# Side-chain chemistry at a nanobody interface with a mycobacterial protein

Binding a surface that mixes aliphatic and acidic side chains poses a chemical problem: nonpolar groups gain from burial, whereas carboxylates and backbone amides need partners to replace the water they lose. Here that surface belongs to the GTP cyclohydrolase 1 type 2 homolog from Mycobacterium, and the binder is a nanobody (VHH). Every structure and binding outcome below comes from computation, not measurement.

Target sequence: MSVRLADVIEVLDQAYPPRLAESWDSVGLVCGDPADVVDSVTVAVDATAAVVDEVPEGGLLLAHHPLLLRGVDTVAASTPKGALVHRLIRSGRSLFTAHTNADSASPGSPTRWRRRWV

Starting nanobody: QVQLQESGGGLVAAGGSLRLSCAASGNTSLILMMGWYRQAPGKERELVASILVTGSTDYADSVKGRFTISRDNAKNTVYLAMASLKPEDTAVYYCAARLIPIYLAGNKPNEEPVYWGQGTQVTVSS

This is the structural model for those sequences.
């Protein structure tokens, strides 16, 4: 039986209800197709290029801080954030953010974020 | 670090019913699937029924229409309602929980994705 990204999202939404996010925040699925199979979850504070490279292909990156909080005019690979988005999509990786909703659901510092998952 | 506690097994006459329970405790946040397997003496362990966090279910052909798996999310508990039991259903029934592998960025993973209960005996007399 295969696990879909949609299945993992449902678990994450139950743990970190989107309704708990601050009004200015950007939480939830950033990129990825909910119908795709997901083989692993990698947990990080930030979705940096180095962190993205650590995610196994077909894996979900669960990040505390939003990559695209203020939005973007372009995702062209010539831009830093566009390059990350292209890298994620081309390798079948996905990105999900649990930010102020996660702080509200389980109060603590960003450094405690990673420990919640071990 | 998920612990599974089974209950509800026992001896029952053919045609009878039983209800198995499996309560999950520990780090249950990423249990994506729970299910029941069974193993008769001298046979391989086989899937009986499974349920995803979404509520989607799957059954072995040999139990379709007789067994029903269900979940109580508030209690992290799954149930197997077994009806119209046959002597061929006699086995040790194991609860299992499957988690997706979790990695921490900068660290190497060291967790197994599947956890098992100790099993509960179901015996169906003719």
């Amino acid at each position: 039986m295969s696990v879909r990204l949609a299945d993992v999202i449902e678990v994450l939404d139950q743990a970190y209800p989107p309704r708990l996010a601050e009004s200015w925040d950007s939480v939830g699925l950033v990129c990825g197709d909910p119908a795709d199979v997901v083989d692993s979850v990698t947990v990080a504070v930030d979705a940096t290029a180095a962190v993205v490279d650590e995610v196994p292909e077909g894996g979900l990156l669960l990040a505390h801080h939003p990559l695209l909080l203020r939005g973007v005019d372009t995702v062209a690979a010539s831009t830093p954030k566009g390059a990350l988005v292209h890298r994620l999509i081309r390798s079948g990786r996905s990105l999900f953010t649990a930010h102020t909703n996660a702080d509200s659901a389980s109060p603590g510092s960003p450094t405690r974020w990673r420990r919640r998952w071990v | 670090q998920v612990q599974l506690q089974e209950s509800g097994g026992g001896l029952v006459a053919a045609g009878g019913s039983l209800r198995l329970s499996c309560a999950a405790s520990g780090n249950t946040s990423l249990i994506l699937m729970m299910g029941w397997y069974r193993q008769a003496p001298g046979k391989e362990r086989e899937l009986v029924a499974s349920i995803l966090v979404t509520g989607s279910t799957d059954y072995a052909d040999s139990v379709k229409g007789r067994f029903t798996i269900s979940r109580d999310n508030a209690k992290n508990t799954v149930y197997l309602a077994m009806a119209s039991l046959k002597p061929e259903d006699t086995a040790v029934y194991y609860c299992a929980a499957r988690l997706i592998p979790i990695y921490l960025a900068g660290n190497k993973p060291n967790e197994e994705p599947v956890y098992w209960g100790q099993g509960t005996q179901v015996t169906v007399s003719s």

Residues are numbered sequentially along each chain, without an antibody scheme. Each design makes one substitution in the baseline, the best nanobody so far.

## The base of CDR3 and the shorter loops

The first design puts lysine in place of Arg98 in CDR3, whose contacts are unknown because the starting nanobody cannot be placed reliably. Affinity is expected to stay about the same, and arginine remains. Lysine only grazes target Met1.

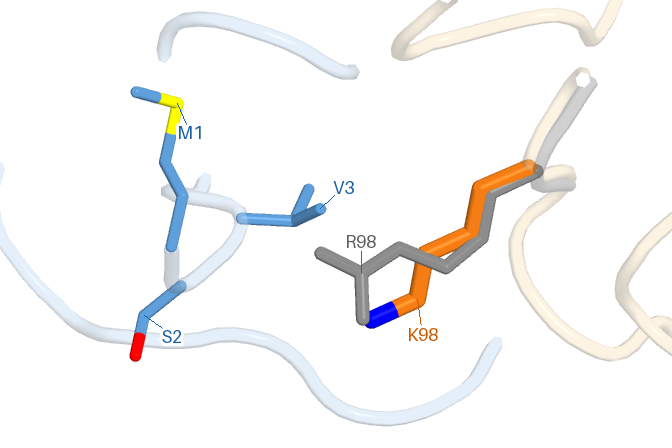
Lysine (orange) in place of Arg98 (gray), with target Met1, Ser2 and Val3 (blue). Each close-up shows one of several predicted models, with close polar atoms joined by dashes; the description keeps to bonds found in a majority of the models.

In CDR2, threonine takes the place of Leu52, whose contacts are equally uncertain. This is expected to enhance affinity and becomes the baseline. Threonine rests against target Met1 and Asp7 and hydrogen-bonds to the latter, suggesting that a compact hydroxyl side chain suits this carboxylate.

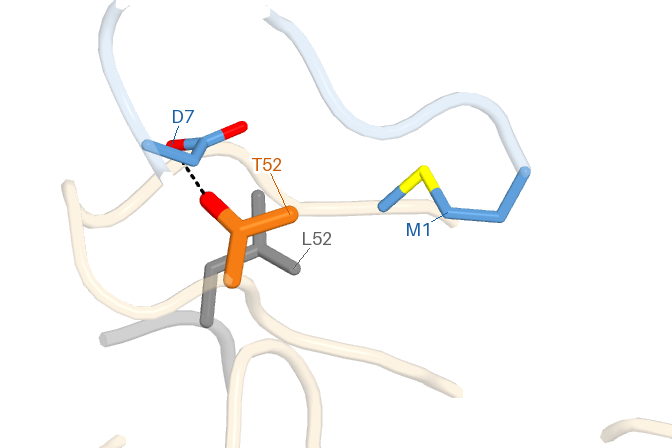
Threonine in place of Leu52, with target Met1 and Asp7.

Leu32 in CDR1 lies against target Val3, Asp7, Val8 and Val11. Valine in its place is expected to enhance affinity and is carried forward. It touches only target Val3 in this model, so the benefit may come from an easier fit for a smaller nonpolar group.

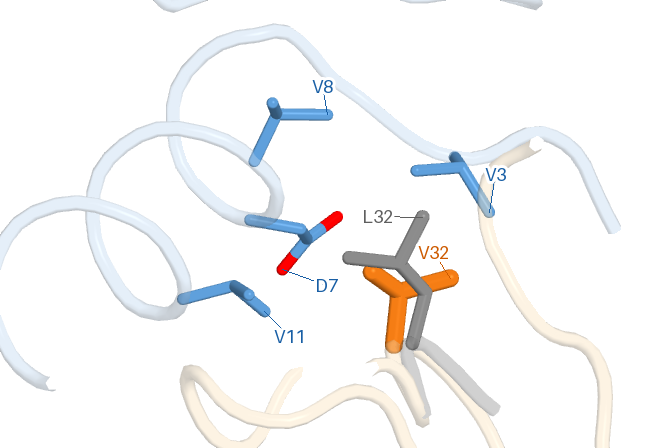
Valine in place of Leu32, with target Val3, Asp7, Val8 and Val11.

## Around the target's first helix and amino terminus

Phenylalanine in place of Ile100 alters a CDR3 residue that contacts target Val3, Val8, Ser40 and Val41. Reduced affinity is expected, so isoleucine stays. The ring meets only target Val8 and Val41, and probably fits among the valines less well than a branched chain.

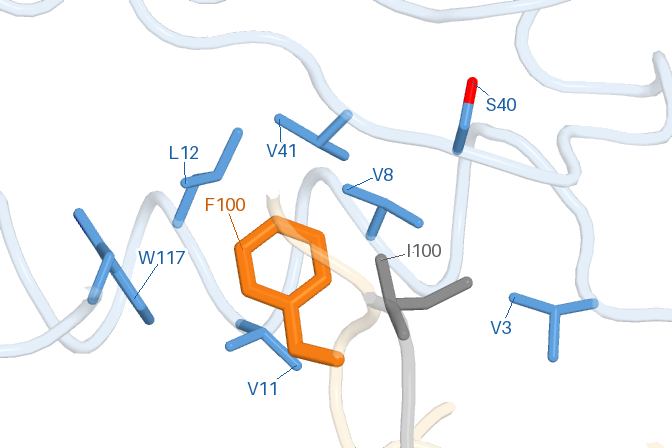
Phenylalanine in place of Ile100, with target Val3, Val8, Val11, Ser40 and Val41 among the residues drawn.

Binder Thr52 touches and hydrogen-bonds to target Asp7. Tyrosine in its place is expected to reduce affinity greatly and is discarded. It still touches Asp7 but bonds instead to the backbone of target Ser2, apparently carrying its hydroxyl past the carboxylate.

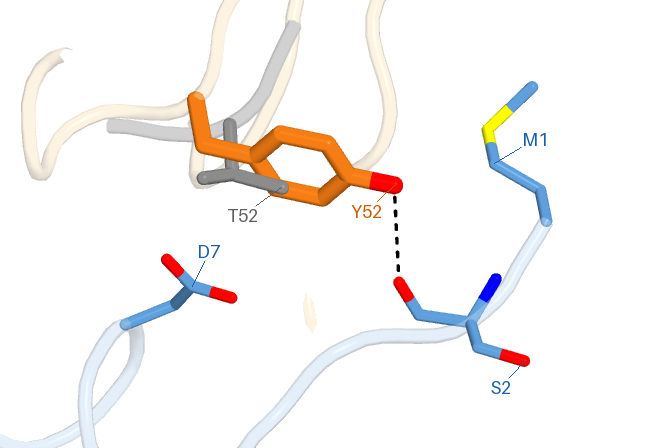
Tyrosine in place of Thr52, with target Met1, Ser2 and Asp7.

The next design has aspartate in place of Ser50, a CDR2 residue that just brushes target Met1. Expected affinity hardly moves, and the baseline stands. Aspartate makes fuller contact with that methionine, though a carboxylate presumably offers little to its nonpolar side chain.

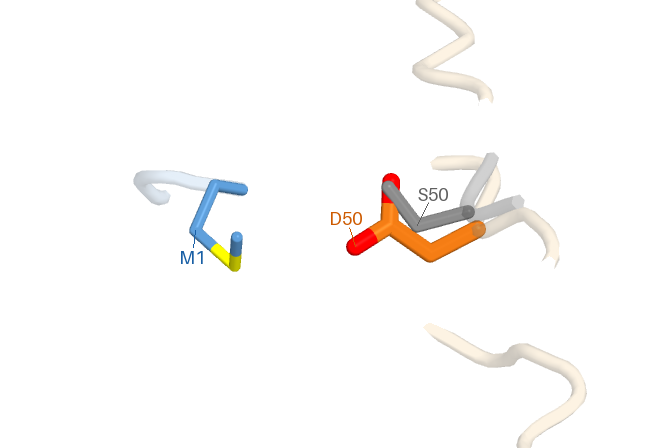
Aspartate in place of Ser50, with target Met1.

## The far end of CDR3

Arginine in place of Glu112 reverses the charge of a residue with no persistent target contact. Affinity is expected to be essentially unchanged, so glutamate remains. Arginine finds no lasting partner either, consistent with a position outside the interface.

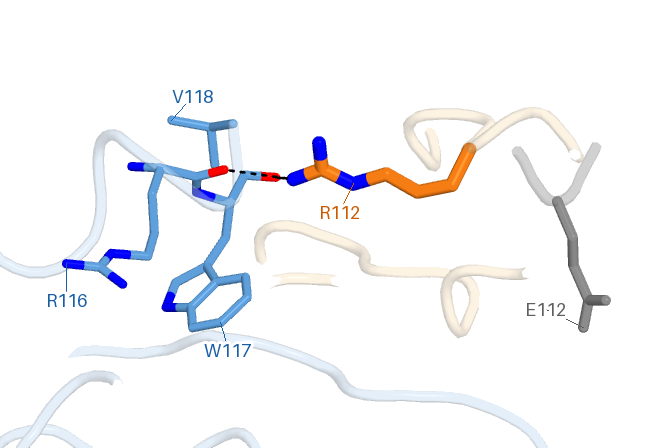
Arginine in place of Glu112, with the earlier binder overlaid on the new pose and target Arg116, Trp117 and Val118 drawn.

## The CDR1 and CDR2 face

Binder Val32 sits against target Val3. With aspartate in its place, the design is expected to lose affinity and is dropped. Aspartate only skims target Met1 and Val3, and the pose shifts. Binder Leu30 moves from target Trp117 to Val8, while binder Leu104 and Ala105 reach target Arg114 and Ala44, respectively. Binder Met33 leaves target Met1, and binder Thr52 loses its bond to target Asp7. The cost of burying a charge beside valine plausibly drives this rearrangement.

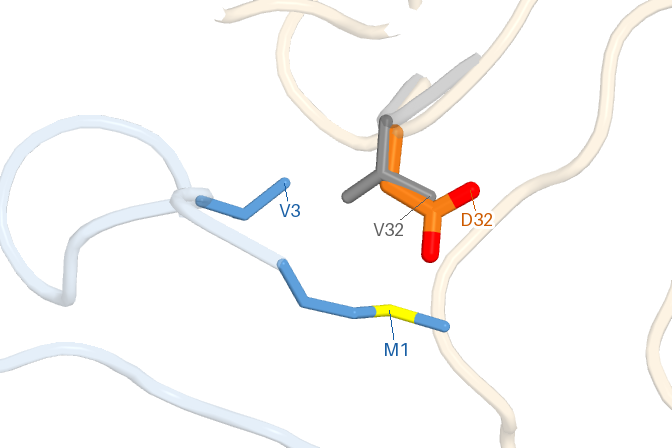
Aspartate in place of Val32, with the earlier binder overlaid on the new pose and target Met1 and Val3 drawn.

Arginine in place of Ile31 changes a residue in marginal contact with target Val11. It is expected to reduce affinity and is not retained. The contact stays marginal, and binder Ser29 now touches target Trp117, so the contacts do not explain the loss.

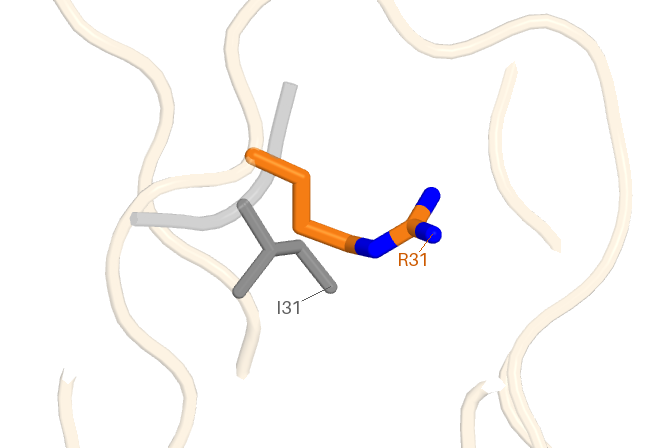
Arginine in place of Ile31, with no target residue near enough to draw.

Another design places asparagine at Thr52, the binder's hydrogen-bond partner for target Asp7. Lower affinity is expected, and threonine stays. Asparagine preserves both the contact and the bond, and adds a bond to the backbone of target Ser2. Hydrogen bonding alone therefore seems insufficient, and threonine's compact, branched shape may also matter.

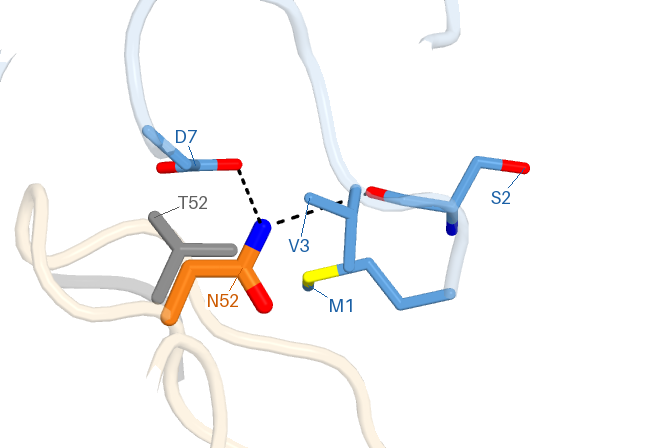
Asparagine in place of Thr52, with target Met1, Ser2, Val3 and Asp7.

## CDR3 along the target strand

Binder Pro101 shares a backbone hydrogen bond with target Val41. Leucine in its place is expected to enhance affinity greatly, and this design becomes the baseline. Leucine keeps the bond and contacts target Ser40, which binder Ile100 releases. Binder Arg98 gains a salt bridge to target Asp39, and binder Ile102 reaches target Val43. Removing the proline ring may let the loop settle along the strand, with leucine's own packing helping to hold it there.

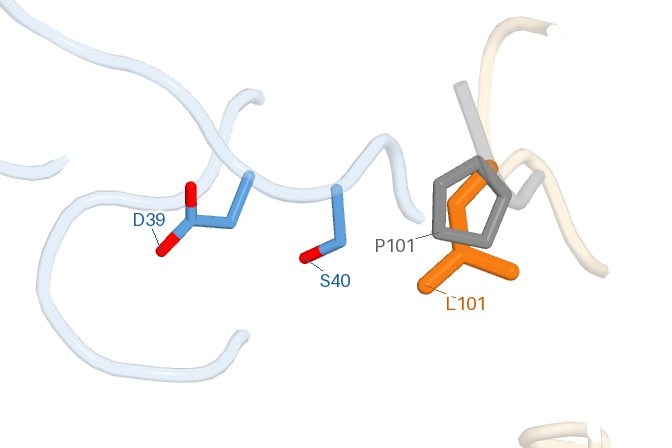
Leucine in place of Pro101, with target Asp39 and Ser40.

Lysine is next tried in place of Tyr103, which lies over target Thr42 and pairs its backbone with target Val41 and Val43. The substitution is expected to reduce affinity and is set aside. Those contacts persist, but binder Arg98 loses its salt bridge to target Asp39. The aromatic ring may steady the loop better than a flexible, charged chain.

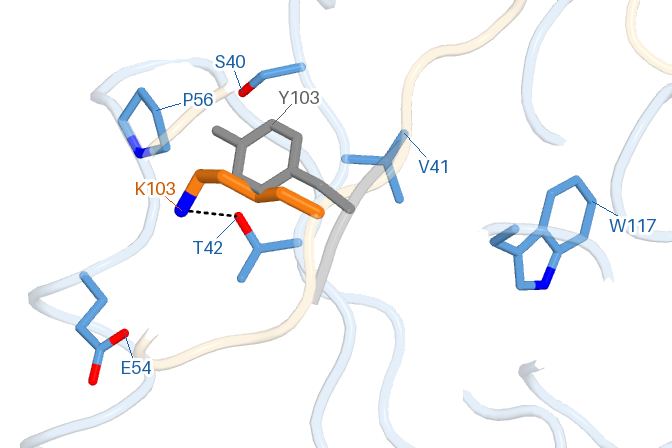
Lysine in place of Tyr103, with target Ser40, Val41, Thr42, Glu54, Pro56 and Trp117.

Binder Ile102 nestles among target Val41, Val43 and Trp117. Valine in its place lowers the expected affinity, leaving the baseline as it is. Only the tryptophan contact survives, probably because the shorter chain cannot span this nonpolar patch.

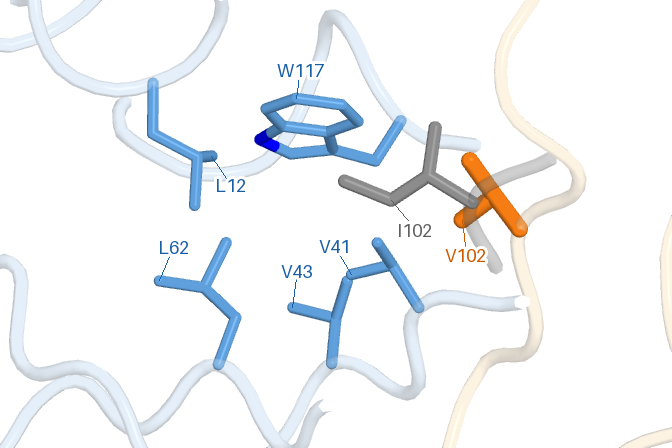
Valine in place of Ile102, with target Leu12, Val41, Val43, Leu62 and Trp117.

## Nonpolar contacts across the site

Alanine in place of Met33 truncates a CDR1 side chain that touches target Met1 and Val3. Little change in affinity is expected, and methionine is kept. Alanine retains only target Met1, which gains a contact from binder Arg98 and a hydrogen bond to its backbone from binder Tyr37. Meanwhile, binder Leu101 leaves target Ser40. These gains and losses may cancel.

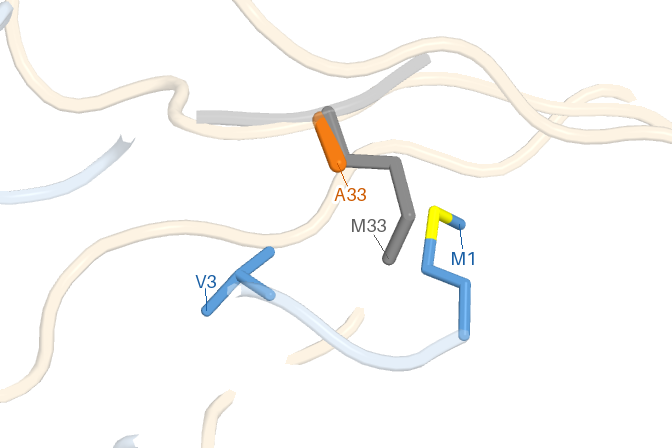
Alanine in place of Met33, with target Met1 and Val3.

Binder Ile100 now contacts target Val8, Val11 and Val41. Tryptophan in its place is expected to reduce affinity sharply and is rejected. No reliable pose emerges, so its contacts cannot be read. Together with the phenylalanine result, this suggests that the space between helix and strand accommodates aromatic rings poorly.

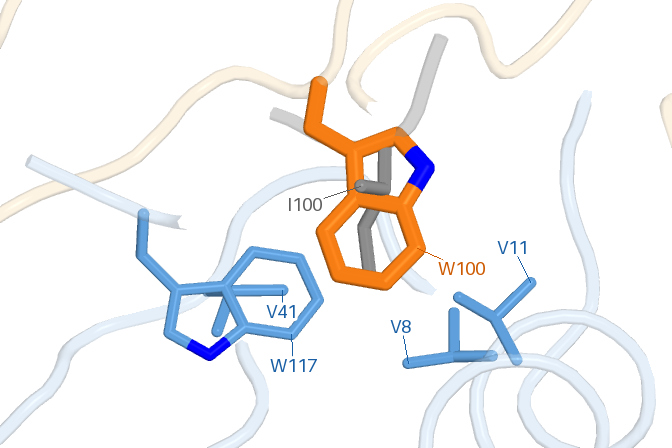
Tryptophan in place of Ile100, with target Val8, Val11, Val41 and Trp117.

Glutamine in place of Leu101 changes a residue that touches target Ser40 and pairs its backbone with target Val41. Affinity is expected to fall, so leucine remains. The backbone bond holds, but the Ser40 contact disappears and binder Ile102 loses target Val43. Leucine's advantage thus appears to involve its nonpolar side chain, beyond the mere absence of proline.

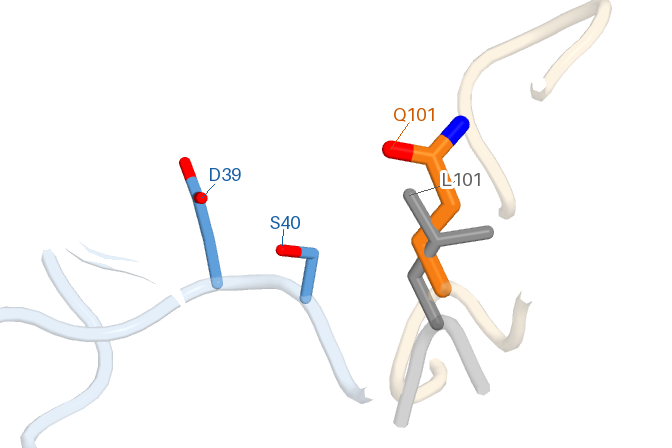
Glutamine in place of Leu101, with target Asp39 and Ser40.

Binder Leu104 reaches target Val43, Arg114 and Val118. Valine in its place is expected to reduce affinity and is not adopted. It retains only target Val118, and the salt bridge from binder Arg98 to target Asp39 is lost. Leucine's length is probably needed to touch both the strand and the target's carboxy-terminal segment.

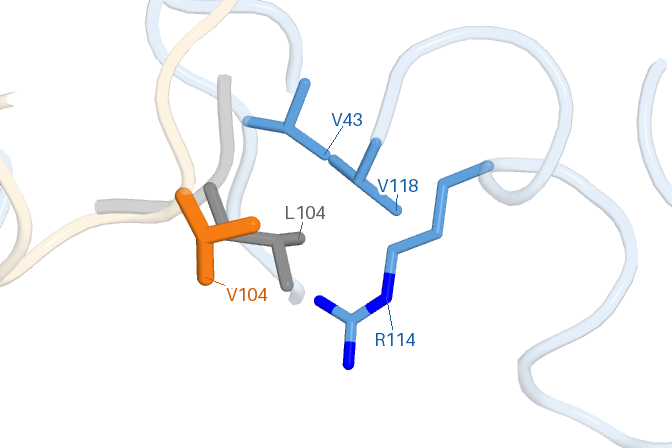
Valine in place of Leu104, with target Val43, Arg114 and Val118.

## The interface as a whole

The best design carries valine in place of Leu32, threonine in place of Leu52 and leucine in place of Pro101. Together these are expected to enhance affinity greatly over the start, and the interface is predicted with confidence.

Best design: QVQLQESGGGLVAAGGSLRLSCAASGNTSLIVMMGWYRQAPGKERELVASITVTGSTDYADSVKGRFTISRDNAKNTVYLAMASLKPEDTAVYYCAARLILIYLAGNKPNEEPVYWGQGTQVTVSS

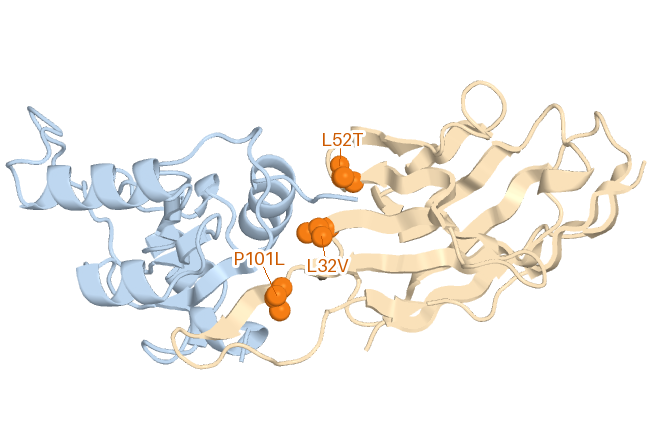
The whole complex, with the target pale blue, the binder pale orange and the substituted side chains as orange spheres.

The predictions favor a CDR3 that pairs with the target strand, joining the backbone of binder Leu101, Tyr103 and Ala105 to that of target Val41 and Val43. Along this loop they prefer isoleucine at positions 100 and 102, leucine at 101 and 104, and tyrosine at 103, with binder Arg98 meeting target Asp39. In the shorter loops they favor a small nonpolar residue at 32, against target Val3 and Val11, and threonine at 52, which joins binder Thr54 in bonding to target Asp7.

The substitutions tried at binder positions 33, 50 and 112 make little predicted difference. The predictions argue against aromatic rings at 100, tyrosine or asparagine at 52, aspartate at 32, arginine at 31, proline or glutamine at 101, lysine at 103, and shorter side chains at 102 or 104.